The target is an RCK N-terminal domain-containing protein from Cyanophyceae.

Target sequence: MAKLHQVNSSDKLLRWLHPGQFDWDEKRPTSAAFKDDEMSVDILCLTTIEESYDRAKKIGKNAVVSIPAELVIEKGLEVKHDPVDGNDAHAVILGKKTKSIAKFLATNCEVEIYPSKDEPS

Starting nanobody, numbered sequentially along its chain: QLQLVESGGGLVQAGGSLRLSCTASGSPSAMGWFRQGPGKEREFVASISEDGDSAYYVDSVKGRFTISRDNAKNTLYLQMNSLKSEDTAVYYCAAGSNFDTYGKFHWGKGTRVTVSS

The two are predicted to dock like this:
């Protein structure tokens, strides 16, 4: 029986962004990146930022931000470790993310890997 | 469960065009295309949101490929223009909630595209 990680307040959670989910004026994600009812994240202590980003690129994501688990727990949301094939660090943040909660997470995360400001090819 | 069936692959000259289709047996959420070239890992090509309003592309296909969907027909499309030999691959349709968990995608069986010089 596989042992699951118990997420605690000192953990950091990695959220991947689609290209349109970054606000260049504010230099942070838009709140749209945080509205999923089962919101996928990687548990940082079970991976690295580079490894998480490599997985993100495989499905078209181009940026990575980190969220202190403390802030997620303070908003009454549950974080469950949810390993999947090819990603042992995968977790889900459960619960309804109201507009207020999504905005709070978007404004209180740190950008770990910025999206590129691509020049036209 | 959810079944995805691709079609439209074939042999095409460099500079040519193909249109791939993927028909779903139900009403999937976000969908996308991946491809696997000879001796390579499967790689992302494009994805599209459930409502069709947001599309994302790998850099190597931007400006040449267009993803779209027709939700009345539960069908995903990939219009491929200005094809290059490096586009040669088996193309796979995929469906997943919000397209953010690779290991939870539903996959089609693939359709082969060969681009000759």
């Amino acid at each position: 029986m596989a042992k699951l990680h118990q997420v605690n307040s000192s953990d950091k959670l990695l959220r991947w962004l689609h290209p349109g989910q970054f606000d260049w004026d504010e230099k942070r994600p838009t709140s749209a990146a945080f509205k999923d009812d089962e919101m996928s994240v990687d548990i940082l202590c079970l991976t690295t930022i580079e490894e998480s980003y490599d997985r993100a690129k495989k499905i078209g994501k181009n940026a990575v931000v980190s969220i202190p688990a403390e802030l997620v727990i303070e908003k009454g949301l549950e974080v469950k470790h949810d390993p999947v094939d090819g990603n042992d660090a995968h977790a889900v943040i459960l619960g309804k993310k109201t507009k207020s909660i999504a905005k709070f997470l978007a404004t209180n995360c740190e950008v770990e890997i910025y999206p590129s400001k691509d020049e036209p090819s | 469960q959810l079944q995805l069936v691709e079609s439209g692959g074939g042999l095409v000259q460099a500079g040519g065009s193909l249109r791939l289709s993927c028909t779903a047996s139900g009403s999937p959420s976000a969908m996308g295309w991946f491809r696997q070239g000879p001796g390579k890992e499967r790689e992302f090509v494009a994805s599209i949101s459930e409502d069709g309003d947001s599309a994302y592309y790998v850099d190597s296909v931007k400006g040449r490929f267009t993803i779209s969907r027709d939700n009345a027909k539960n069908t995903l499309y990939l219009q491929m223009n200005s094809l290059k030999s490096e586009d040669t691959a088996v193309y796979y349709c995929a469906a997943g909630s919000n397209f953010d968990t690779y290991g939870k995608f539903h996959w089609g069986k693939g359709t082969r595209v060969t681009v000759s010089s």

All structures and binding outcomes here are computed predictions, not measurements.

## Positions 56 and 98

The binder's tyrosine 56 changes to glycine and asparagine 98 to serine. Tyr56 rests against target His18 and Pro19, and Asn98 against target Asp36. Compared with the starting baseline, the variant is predicted to bind more weakly, and it is set aside. No reliable bound arrangement emerges. Shorter side chains probably sacrifice packing, but neither mutation can be singled out.

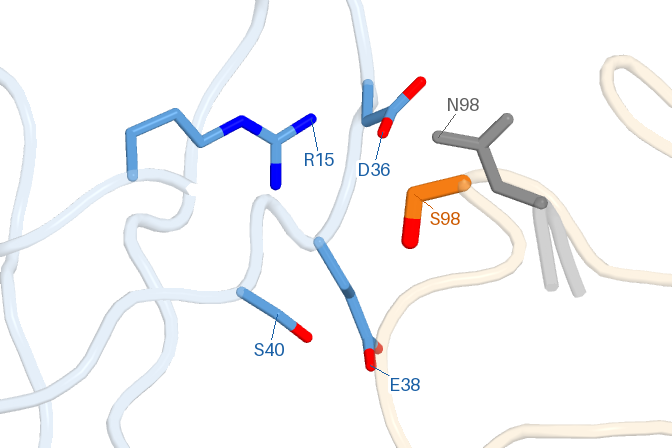
Asparagine 98 to serine, with the old side chain gray, the new one orange, and target Arg15, Asp36, Glu38 and Ser40 blue. Dashes in these pictures mark polar contacts in a single prediction; a bond that most other predictions lack is treated as absent in the text.

## Position 104

Binder lysine 104, which forms a salt bridge with target Asp82 and lies against target Val84, becomes arginine. With this mutation, binding is likely to be better, and the variant becomes the baseline. Arg104 keeps both interactions, while binder Asp100 gains a hydrogen bond to target Ser40. Arginine's broad guanidinium group may meet the carboxylate with better geometry than lysine's amine does.

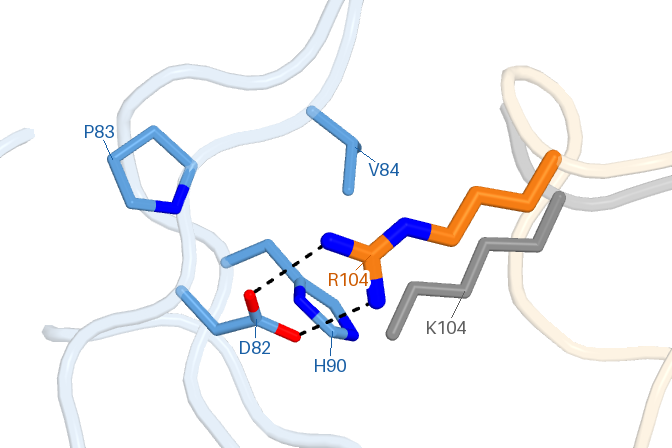
Lysine 104 to arginine, beside target Asp82, Pro83, Val84 and His90.

## Position 99

Binder phenylalanine 99, which only grazes target Ile59 and Lys61, becomes methionine. The variant shows reduced predicted binding and is dropped. Met99 is equally peripheral, but other contacts rearrange: binder Tyr56 trades target Pro19 for Gln21, and the hydrogen bond to target Ser40 passes from binder Asp100 to Asn98. The ring may help shape the binding loop.

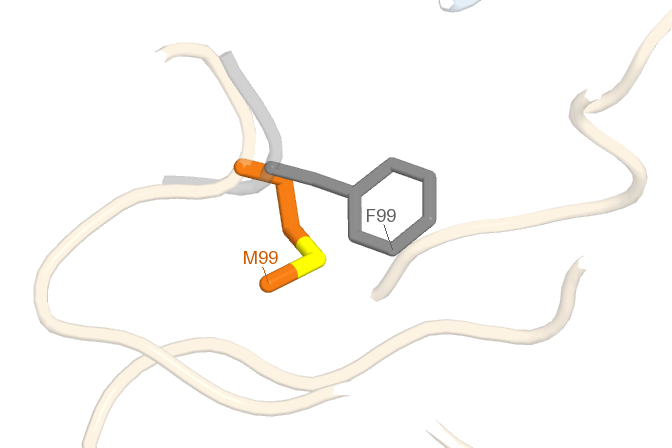
Phenylalanine 99 to methionine, with no target residue near enough to draw.

## Position 105

Binder phenylalanine 105, which leans on target Ile59, becomes leucine. The computed result is impaired binding, so the baseline stands. Leu105 makes no lasting target contact, and binder Asn98 leaves target Asp36. Leucine is hydrophobic but apparently lacks the ring's reach.

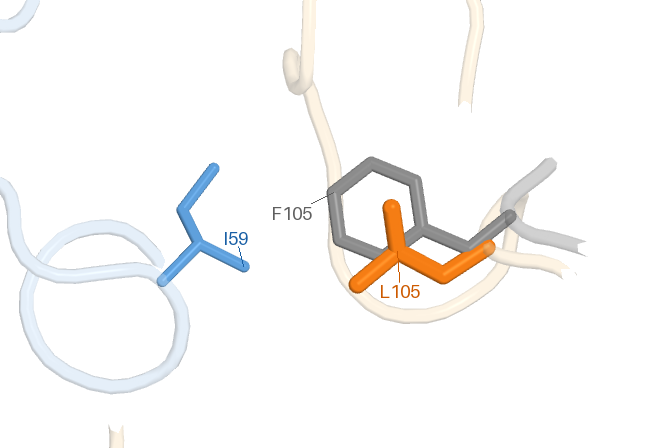
Phenylalanine 105 to leucine, with target Ile59.

## Positions 98 and 100

The binder's asparagine 98 changes to leucine and aspartate 100 to asparagine. Asn98 touches target Asp36. Asp100 forms a salt bridge with target Arg15 and a hydrogen bond with target Ser40, despite the nearby like charge of Asp36. If both mutations go ahead, the baseline is expected to remain by far the better binder. The variant finds no dependable placement. Lost charge pairing or a nonpolar group in polar surroundings could be responsible.

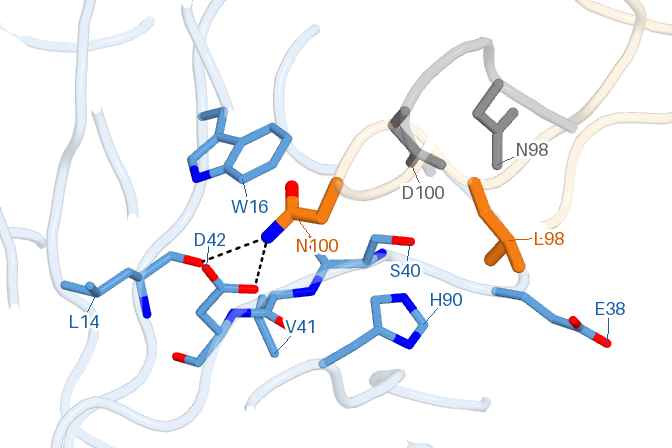
Aspartate 100 to asparagine and asparagine 98 to leucine, near target Trp16, Glu38, Ser40 and His90.

## Position 104

Binder arginine 104, paired with target Asp82 and resting on target Val84, becomes asparagine. Against the baseline, this variant is predicted to bind far more weakly and is discarded. Its bound position is uncertain. A short, neutral amide cannot form the salt bridge, which probably explains the loss.

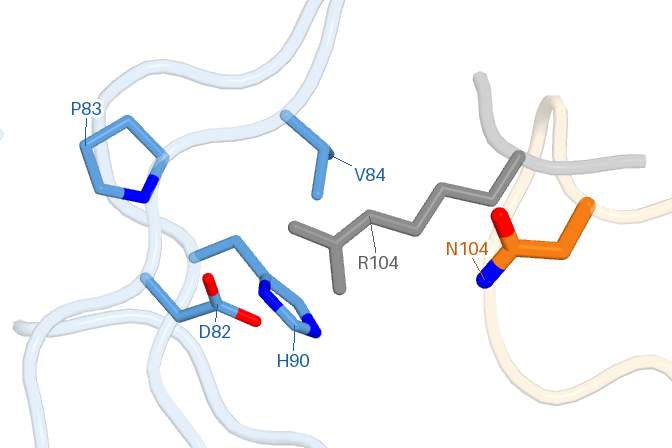
Arginine 104 to asparagine, with target Asp82, Pro83, Val84 and His90.

## Positions 56 and 104

The binder's tyrosine 56 changes to leucine and arginine 104 to tyrosine. Tyr56 contacts target His18 and Pro19, and Arg104 contacts target Asp82 and Val84. With these mutations, binding is likely to be poorer, so neither is kept. The binder shifts: Leu56 meets target Gly60 and Asn62, Tyr104 has no stable partner, and binder Thr101 leaves target Val84 and His90. New contacts, including binder Ala30 and Phe99 with target His18, seem insufficient compensation.

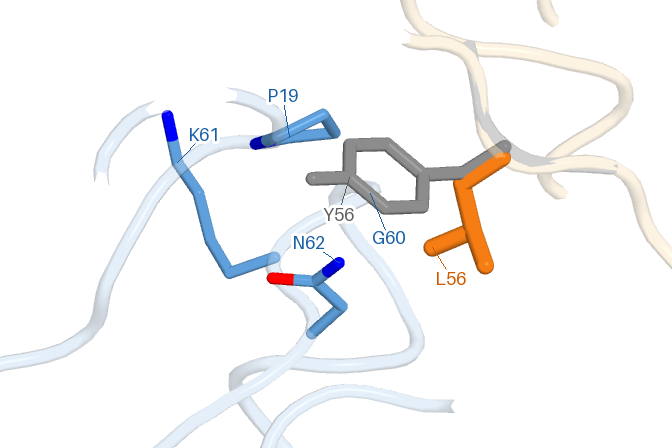
Tyrosine 56 to leucine, with the old binder overlaid on the new pose near target Pro19, Gly60, Lys61 and Asn62.

## Position 56

Binder tyrosine 56, lying against target His18 and Pro19, becomes asparagine. The variant shows greatly reduced predicted binding and is not retained. No convincing complex is found. A small polar group is presumably a poor substitute for an aromatic face, which suits the rings of histidine and proline.

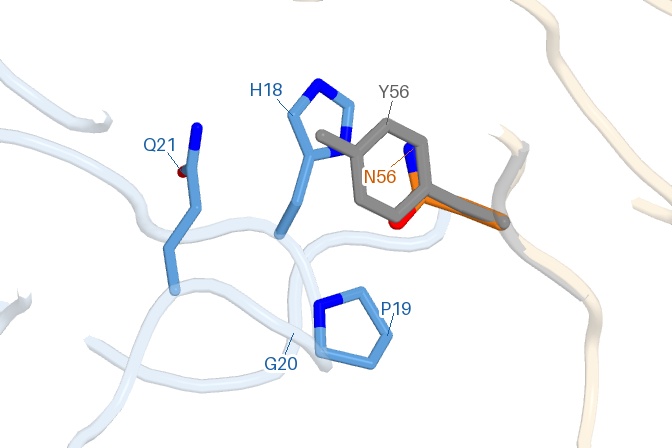
Tyrosine 56 to asparagine, overlaid on the earlier design's pose beside target His18, Pro19, Gly20 and Gln21.

## Position 102

Binder tyrosine 102, which sits against target Ile59, becomes phenylalanine. Modelling indicates severely impaired binding, leaving the baseline in place. The variant has no well-defined binding mode, although only a hydroxyl group is removed. The Ile59 contact does not explain so large an effect.

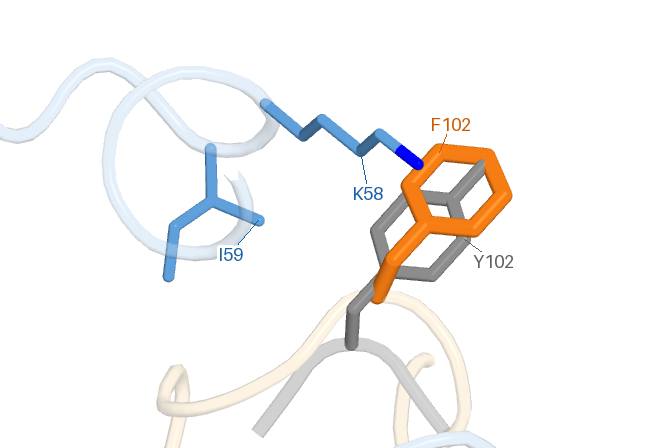
Tyrosine 102 to phenylalanine, with target Lys58 and Ile59.

## Positions 100 and 104

The binder's aspartate 100 changes to tyrosine and arginine 104 to asparagine. The old residues form salt bridges with target Arg15 and Asp82, respectively. If the pair goes ahead, the baseline is predicted to stay much the stronger binder. The variant cannot be placed reliably. Asn104 alone already brings a large predicted loss, so the effect of Tyr100 remains unknown.

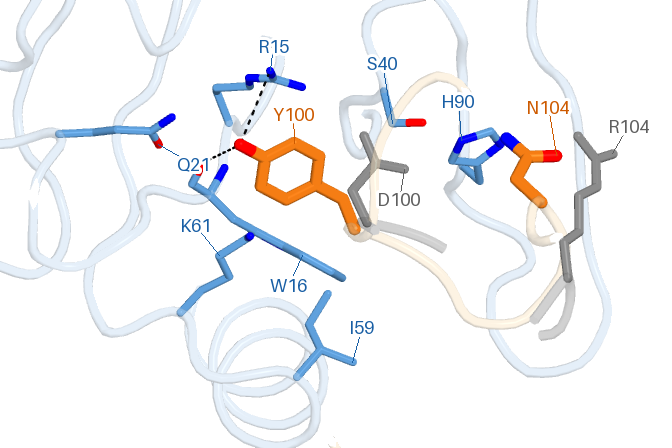
Aspartate 100 to tyrosine and arginine 104 to asparagine, with target residues including Arg15, Ser40 and His90.

## Position 97

Binder serine 97, which has no persistent target contact, becomes lysine. Relative to the baseline, the variant is predicted to bind more tightly, and Lys97 is carried forward alongside Arg104. The lysine only brushes target Glu38, but its long, positively charged side chain may attract that carboxylate even without close packing.

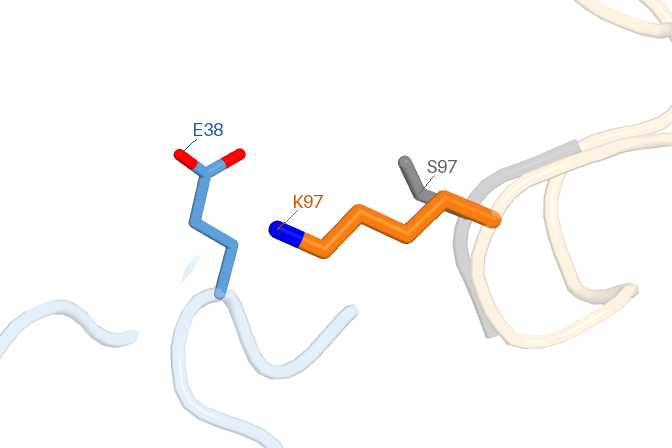
Serine 97 to lysine, with target Glu38.

## Position 49

Binder serine 49, also without a steady partner on the target, becomes asparagine. If this mutation is made, binding is expected to be poorer, so serine stays. Asn49 gains no stable contact, and the interface offers no explanation for the difference.

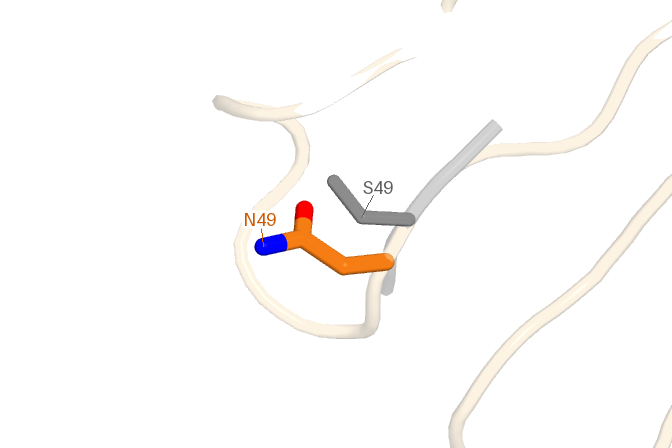
Serine 49 to asparagine, with no target residue close enough to show.

## Position 54

Binder serine 54, which does not consistently touch the target, becomes aspartate. The variant shows sharply reduced computed binding and is dropped. Asp54 forms a salt bridge with target Lys35, while binder Asp100 gains one with target Lys61 and loses its hydrogen bond to target Ser40. The new charge pairs may come at the cost of a better overall fit.

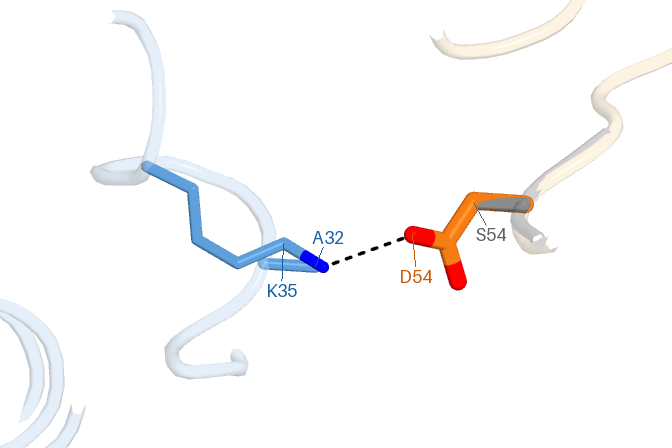
Serine 54 to aspartate, with the old binder overlaid on the new pose near target Ala32 and Lys35.

## Position 100

Binder aspartate 100 becomes leucine. In this baseline, Asp100 touches and hydrogen-bonds to target Ser40, close to target Asp36. The prediction is heavily impaired binding, and aspartate is retained. No trustworthy complex emerges. Any relief of repulsion from Asp36 seems outweighed by the loss of polar bonding.

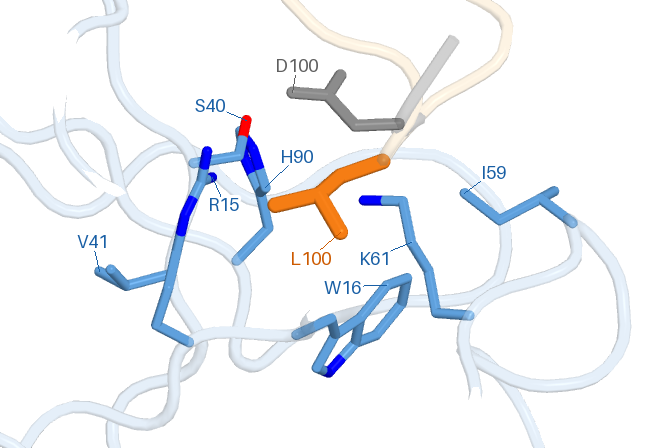
Aspartate 100 to leucine, with target residues including Arg15, Trp16, Ser40 and Lys61.

## Positions 101 and 103

The binder's threonine 101 changes to valine and glycine 103 to alanine. Thr101 rests on target Val84, and Gly103 skims target Asp85. If these mutations go ahead, the baseline is predicted to be outperformed, so both are adopted. Val101 packs against target Val84 and His90, and Ala103 against target Val84 and Asp85, although binder Arg104 loses its Val84 contact. Added nonpolar surface probably fits this patch more snugly, but the credit cannot be divided between the mutations.

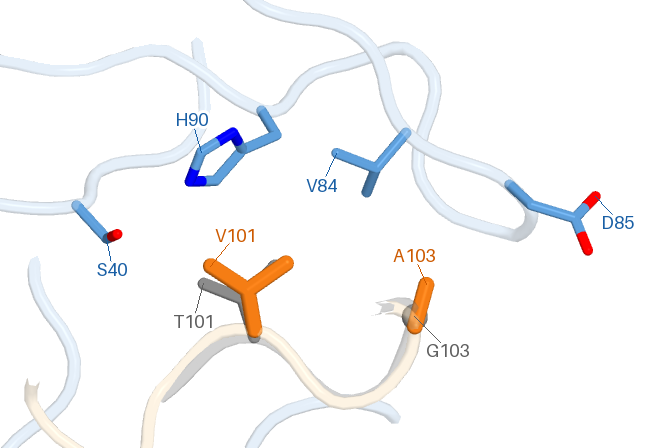
Threonine 101 to valine and glycine 103 to alanine, with target Ser40, Val84, Asp85 and His90.

## Position 105

Binder phenylalanine 105, still against target Ile59, becomes isoleucine. Versus the baseline, the variant is predicted to bind far more weakly and is set aside. Ile105 scarcely reaches Ile59, binder Ala103 leaves target Val84, and binder Asp100 loses its hydrogen bond to target Ser40. New salt bridges to target Lys58 and Lys61 do not compensate. As with leucine, a branched aliphatic chain seems unable to replace the ring.

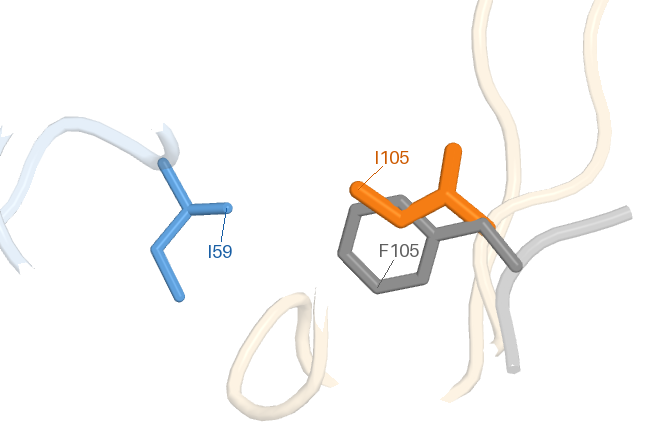
Phenylalanine 105 to isoleucine, with target Ile59.

## Positions 56 and 99

The binder's tyrosine 56 changes to methionine and phenylalanine 99 to leucine. Tyr56 lies on target His18 and Pro19, while Phe99 grazes target Ile59 and Lys61. With both mutations, binding is likely to be much poorer, and the baseline holds. The new residues keep those partners, but binder Asn98 leaves target Asp36, and binder Asp100 exchanges its hydrogen bond to target Ser40 for a salt bridge with target Lys61. Losing either ring might unsettle this polar network.

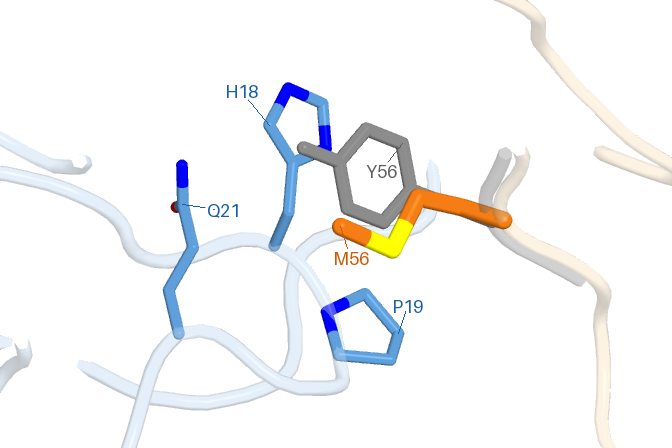
Tyrosine 56 to methionine, with target His18, Pro19 and Gln21.

## The resulting design

The best design combines serine 97 to lysine, threonine 101 to valine, glycine 103 to alanine and lysine 104 to arginine. It is predicted to bind far better than the starting nanobody, with a confidently modelled interface in which binder Lys97 now forms a salt bridge with target Glu38.

Final sequence: QLQLVESGGGLVQAGGSLRLSCTASGSPSAMGWFRQGPGKEREFVASISEDGDSAYYVDSVKGRFTISRDNAKNTLYLQMNSLKSEDTAVYYCAAGKNFDVYARFHWGKGTRVTVSS

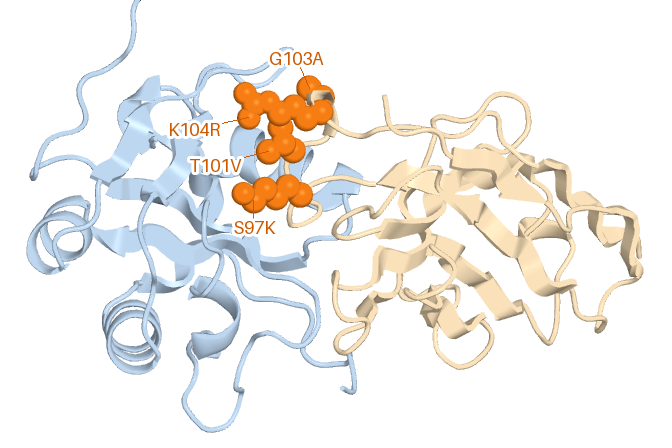
The final complex, with the target pale blue, the binder pale orange and side chains that differ from the start as orange spheres.

## What the target favors

The predictions favor complementary charges along the binder's main binding loop: lysine at 97 for target Glu38, aspartate at 100 for target Arg15 and Ser40, and arginine at 104 for target Asp82. Binder Asn98 adds a hydrogen bond to the backbone of target Glu38. Small nonpolar residues at binder positions 101 and 103, tested only together, suit the surface around target Val84.

Aromatic side chains supply much of the remaining packing. Binder Phe34, Phe44, Tyr102 and Phe105 gather around target Ile59, and binder Tyr56 covers target His18 and Pro19. Within the binder, the predictions argue against removing the rings at 56, 99 or 105, the hydroxyl at 102, or the charges at 100 and 104. They also favor keeping serine at 49 and 54, and caution against extra salt bridges that come with the loss of the hydrogen bond between binder Asp100 and target Ser40.